The starting design is an 87-residue minibinder with three helices, modelled against a HigA family addiction module antidote protein from Bacteroidota.

Target sequence: MADYKVVNSRGKEIYTDVNLHPGEILQMELAARNIKKAECAELLGIKPGHFSELLHGKRHVSAATAIRLQKLLGISAEYWMRIQVYHDLFIERNKKSEAA

Starting design: GPELTKEQKEFLQKYAQALQGMEKISKALLKNFLEEFKKLVKKSSKENAEELLDYVVRILEYFAKEKPDEKEVLEDAAKEAREIAKQ

Co-folded model of the target and the binder:
């Protein structure tokens, strides 16, 4: 799917190799809401080490976690899963350029 | 013309990606966006801050058009971004 392309009023696009993982969005939301990481892990029912992996892009957001995030933050489960899918596809597509 | 720094480009792309597909815009996300914008403006020349503002306002106004139920909150954020850049 085509995403919004970041452009200025003169049509100059920017390009980065930034690839957003759901954990980065979650860190933004926790910081803005003053929710501590340990508190969030407890509310999600996730071990602290697994939660750290989630925040740092080392662990997937499961459907179960996405539903709990919707309850906690009011951000839809579908949104979390979509970001995870786009992240996974980005990673896999870059691996194909290395296959020989 | 004024070239955005790597930090500024990553900031723009990250928040554009985060806003994409969000039916109800998180007020926490918008607060973070504007706070980070303010920090970047403080580190920037006036010309560079105006260039950064151009991108920020276009992101917010694009999503305001895409999400009619969130139009007012997103347009208010764009107005605040303009005020931040005047500082």
């Amino acid at each position: 799917m085509a995403d919004y392309k970041v452009v200025n009023s003169r049509g100059k696009e920017i390009y980065t190799d930034v690839n957003l993982h759901p954990g980065e969005i979650l860190q933004m939301e926790l910081a803005a809401r003053n929710i501590k990481k340990a508190e969030c892990a407890e509310l999600l029912g996730i071990k602290p080490g697994h939660f750290s992996e989630l925040l740092h892009g080392k662990r997937h957001v499961s459907a179960a976690t996405a539903i709990r995030l919707q309850k906690l933050l009011g951000i839809s489960a579908e949104y979390w899963m979509r970001i995870q899918v786009y992240h996974d596809l980005f990673i896999e597509r870059n691996k194909k350029s290395e296959a020989a | 013309g004024p070239e955005l720094t790597k930090e500024q480009k990553e900031f723009l792309q990250k928040y554009a990606q985060a806003l994409q597909g969000m039916e109800k815009i998180s007020k926490a996300l918008l607060k973070n966006f504007l706070e980070e914008f303010k920090k970047l403006v403080k580190k920037s020349s006036k010309e560079n801050a105006e260039e950064l503002l151009d991108y920020v306002v276009r992101i917010l106004e694009y999503f305001a058009k895409e999400k009619p139920d969130e139009k007012e909150v997103l347009e208010d954020a764009a107005k605040e971004a303009r005020e931040i850049a005047k500082q």

The binder's first helix runs past target I14, V18, L20 and M28, and the following loop sets M22 against target I75 and Y79. The second helix touches target M28, while the third lies along the target's N-terminal loop, from Y4 to I14. Every structure and binding effect here is a computed estimate, with nothing measured. Each mutant is compared with the best design so far, called the reference.

With Q20->T/R58->H in the binder, the complex is predicted to hold about as before. In the loop, Q20 touches target D3 and hydrogen-bonds to the backbone of target Y4, whereas the shorter threonine only grazes the surface. In the third helix, histidine trades arginine's hydrogen bond to the target N8 backbone for bonds to target Y4 and the V7 backbone.

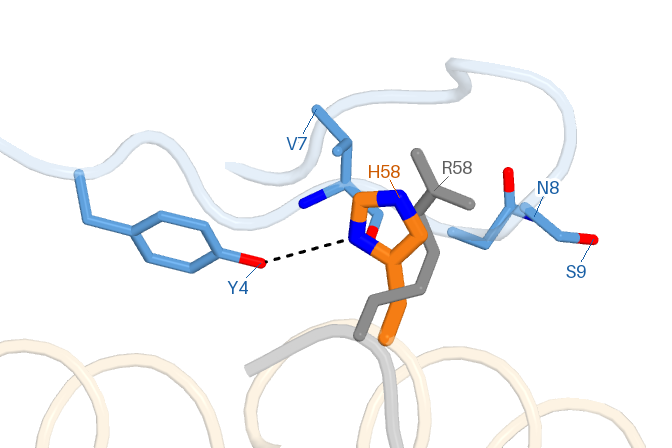
R58->H beside target Y4, V7, N8 and S9, with the old side chain gray, the new one orange and the target's residues blue. Throughout, dashed lines are the polar contacts of just the one model drawn; the text counts only contacts that most of the models share.

As a result of E3->V, predicted affinity is neither gained nor lost. Near the binder's N-terminus, glutamate forms a salt bridge with target K12, while valine finds no lasting partner. The bridge seems to be worth little.

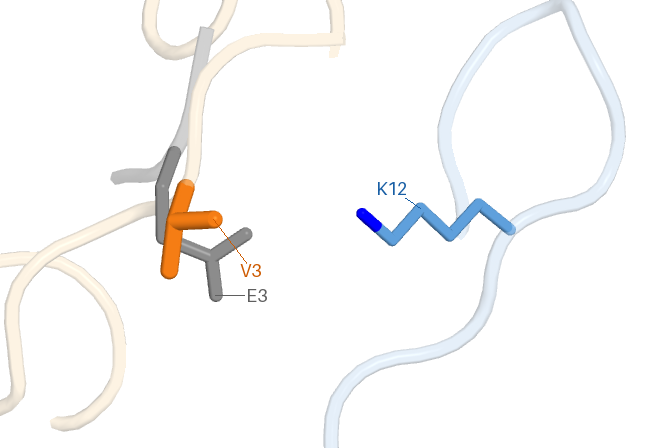
E3->V with target K12.

The mutant R58->A is classed as neutral for predicted affinity. Alanine still touches target N8 but gives up the backbone hydrogen bond and the contact with target S9, suggesting that arginine's reach is dispensable.

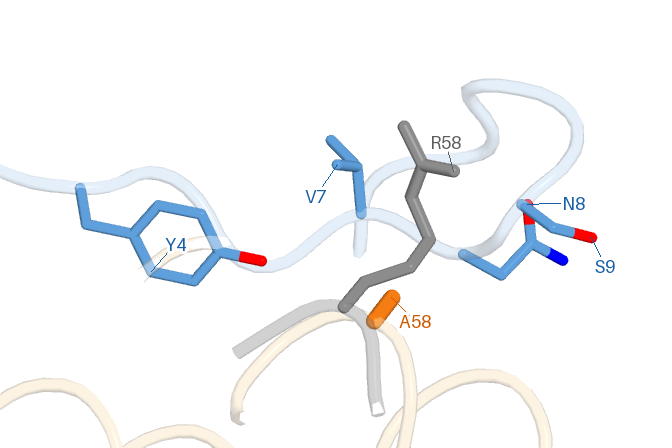
R58->A with target Y4, V7, N8 and S9.

With R58->H alone, the modelled complex is about as stable as the reference. Histidine lies against target V7, N8 and S9, and the backbone hydrogen bond moves from N8 to V7, apparently an even exchange.

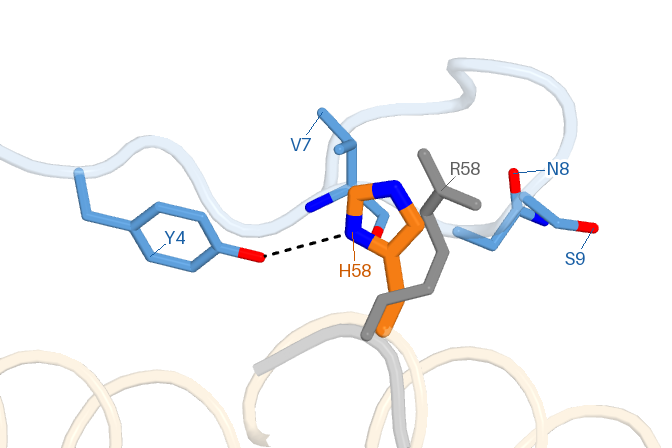
R58->H with target Y4, V7, N8 and S9.

After L12->F in the first helix, expected affinity stays level. Leucine and phenylalanine both rest on target V6 and I14, so this hydrophobic patch seems to accept either shape.

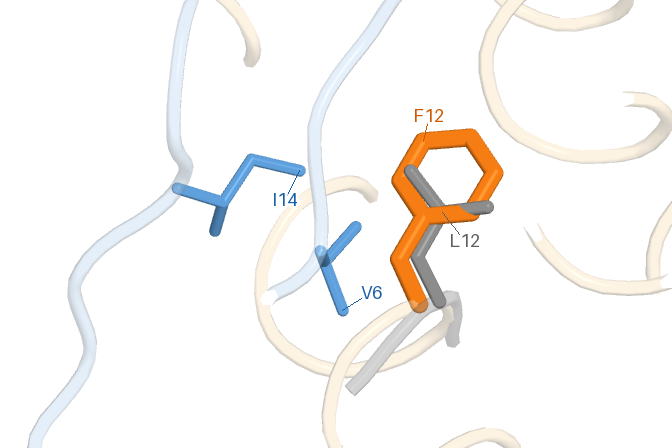
L12->F with target V6 and I14.

A16->I, one turn further along, comes out neutral for predicted binding. Isoleucine presses against target Y4 and V6, which alanine only brushes, and binder L4 reaches target I14. However, binder L12 loses target V6, and binder Q20 loses target D3 and Y4, so gains and losses may cancel.

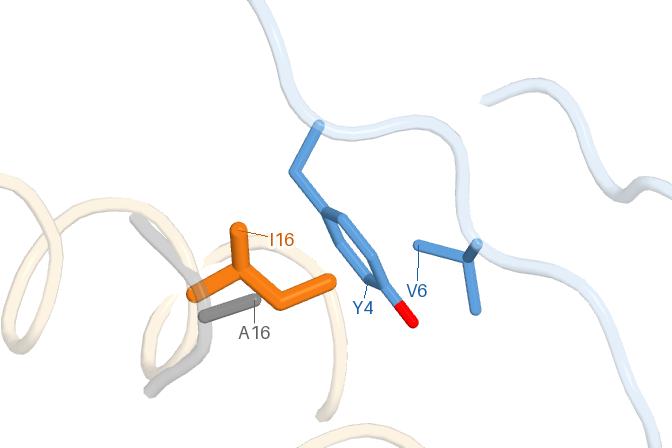
A16->I with target Y4 and V6.

Owing to N32->V in the second helix, the complex is predicted to strengthen. Asparagine's hydrogen bond to the backbone of target M28 gives way to valine packing against that residue. A nonpolar contact may suit the methionine in this setting. This mutant becomes the reference.

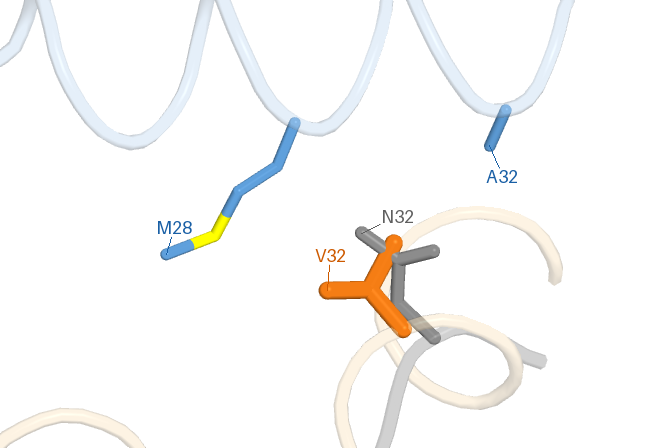
N32->V with target M28 and A32.

As a result of E3->D, computed affinity hardly moves. The shorter acid keeps the salt bridge to target K12, and the reference keeps its glutamate.

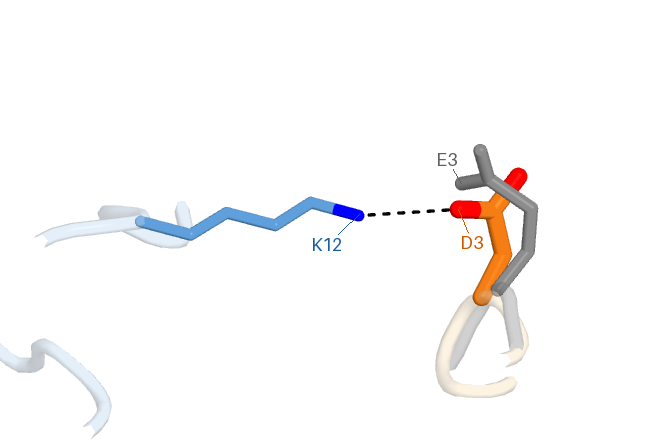
E3->D with target K12.

The double mutant Y15->R/Q17->M is classed as enhancing predicted affinity. In the first helix, arginine takes over tyrosine's contact with target M28. Methionine drops glutamine's hydrogen bonds to the backbone of target V18 and L20 but stays against L20, a natural partner for a nonpolar side chain. Nearby, binder K14 gains a salt bridge to target E24, binder A16 meets target Y4, and a backbone hydrogen bond to target R82 shifts from binder Q20 to G21. Neither substitution can take the credit alone, and both pass into the new reference.

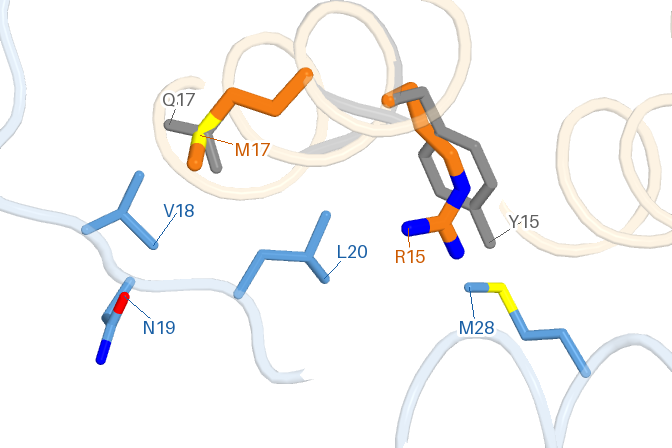
Y15->R/Q17->M with target V18, N19, L20 and M28.

With E10->P, the complex is expected to stay much as it is. Glutamate and proline both touch target V18, so the charge appears unnecessary. Proline may be tolerated because the position is early in the first helix.

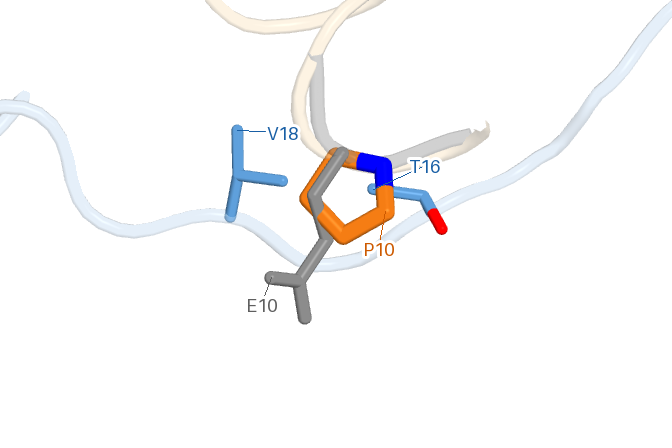
E10->P with target T16 and V18.

R58->T brings neither gain nor loss in predicted affinity. Threonine touches target V7 and N8 and hydrogen-bonds to the backbone of S9, where arginine bonds to that of N8. Once again, the target loop accommodates a very different side chain.

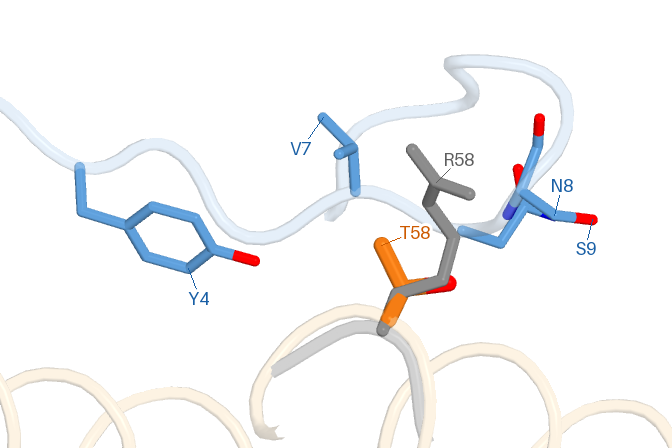
R58->T with target Y4, V7, N8 and S9.

V32->N, which restores the starting residue, is classed as improving predicted affinity. Asparagine now packs against target M28 as valine does, and new contacts appear around it: binder S26 meets target I75, binder A28 meets target R33, and binder K31 hydrogen-bonds to the backbone of target A32. The earlier preference for valine has reversed, perhaps because R15 and M17 change how the binder sits, though the contacts at position 32 do not explain it. This mutant becomes the reference.

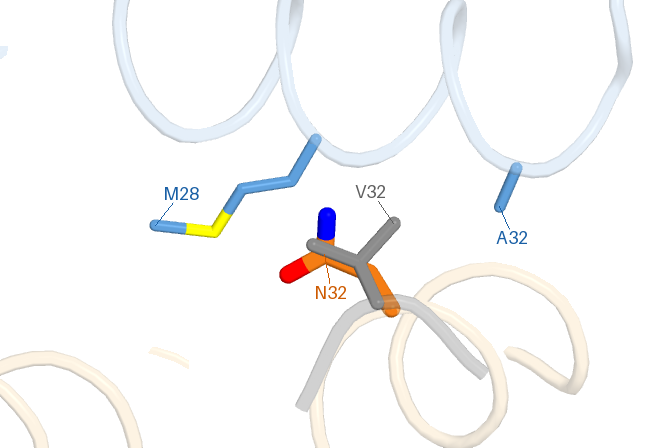
V32->N with target M28 and A32.

Owing to M22->Q/N32->Y, the modelled complex weakens sharply. In the loop, glutamine keeps methionine's contact with target Y79 but loses target I75, while tyrosine at 32 still touches target M28. Binder G21, S26 and A28 also lose their contacts with target R82, I75 and R33, respectively. A polar amide may suit the hydrophobic patch poorly, but the bulky tyrosine could share the blame.

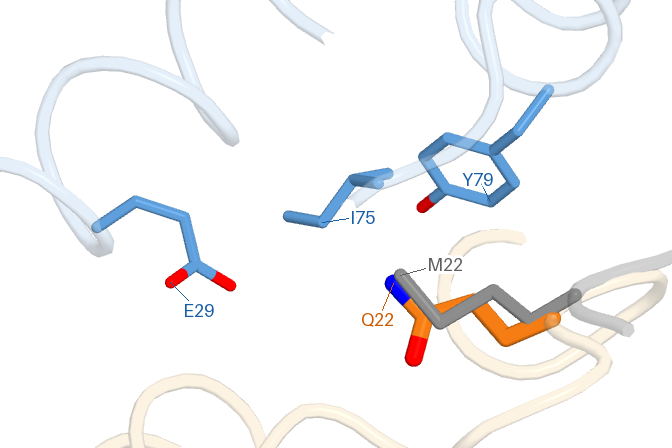
M22->Q with target E29, I75 and Y79.

As a result of M22->Y, predicted affinity is lost. Tyrosine keeps both target I75 and Y79 and adds a hydrogen bond to target E29, yet binder S26 comes away from I75. The rigid ring may fit less well than flexible methionine, at a cost the extra bond does not repay.

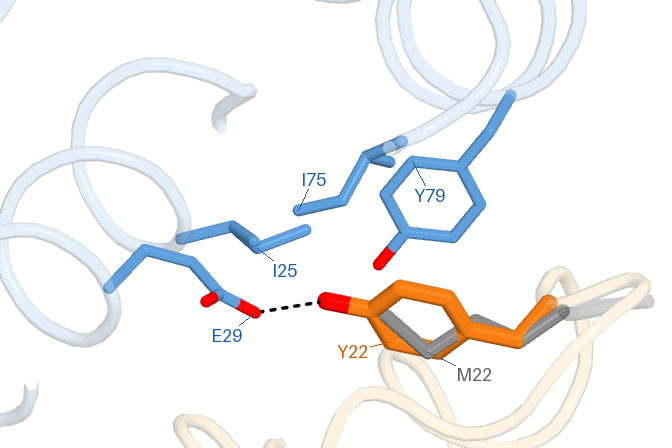
M22->Y with target I25, E29, I75 and Y79.

The mutant Q13->L falls in the neutral class for predicted binding. Glutamine, in the first helix, touches target V18, and leucine extends this to target V6, Y15 and T16. Target V6 also loses binder L12 and gains binder I59, so the packing may be rearranged more than improved.

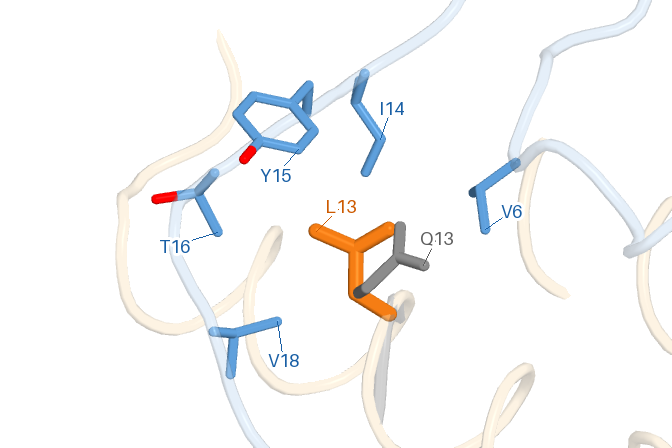
Q13->L with target V6, I14, Y15, T16 and V18.

With R15->M, the complex is predicted to weaken. Arginine lies against target M28, whereas methionine holds no steady contact. Binder M17 picks up target V18 and Y86, but binder A18, G21 and S26 lose their contacts with target I25, R82 and I75, respectively. Since tyrosine also reaches M28, a large side chain with a polar tip may help seat this region.

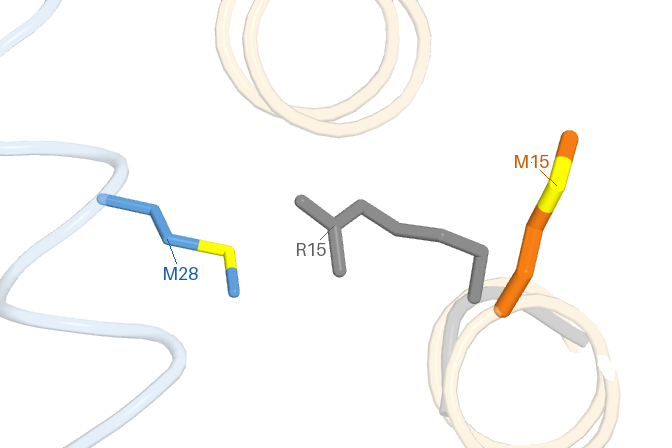
R15->M with target M28.

The best design overall is the reference established by V32->N. It differs from the start only by Y15->R/Q17->M, yet is predicted to bind far better, with a confidently modelled interface.

Final design: GPELTKEQKEFLQKRAMALQGMEKISKALLKNFLEEFKKLVKKSSKENAEELLDYVVRILEYFAKEKPDEKEVLEDAAKEAREIAKQ

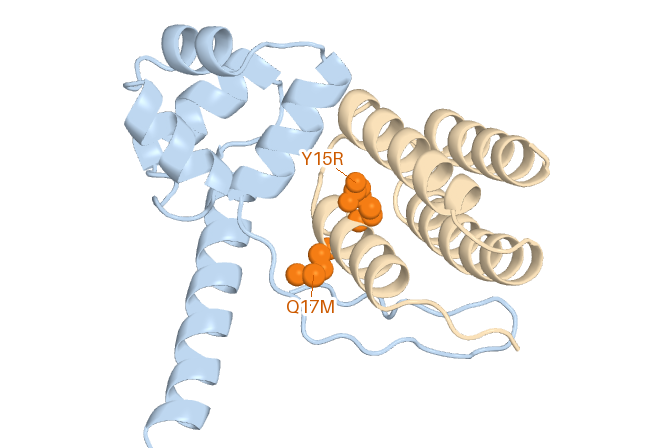
The whole final complex, with the target pale blue, the binder pale orange and the side chains that differ from the start as orange spheres.

For this target, the predictions favor a binder that sits closely against M28, I75 and Y79. On the binder, that means flexible, nonpolar methionine at 22 and arginine at 15, paired with methionine at 17 against target L20. In that setting, asparagine is preferred over valine at 32. The best model also has binder K14 bridging to target E24, and binder Y55, I59, Y62 and F63 covering the target's N-terminal loop with aromatic and aliphatic side chains, though no mutant tests these positions.

Binder positions 3 and 58 appear permissive, and proline at 10 or different hydrophobic packing at 12, 13 or 16 brings no predicted gain. The predictions argue against tyrosine at 22, methionine at 15 and the combination M22->Q/N32->Y. All of these pull binder S26 away from target I75, which suggests that preserving the fit of this loop matters more than adding contacts elsewhere.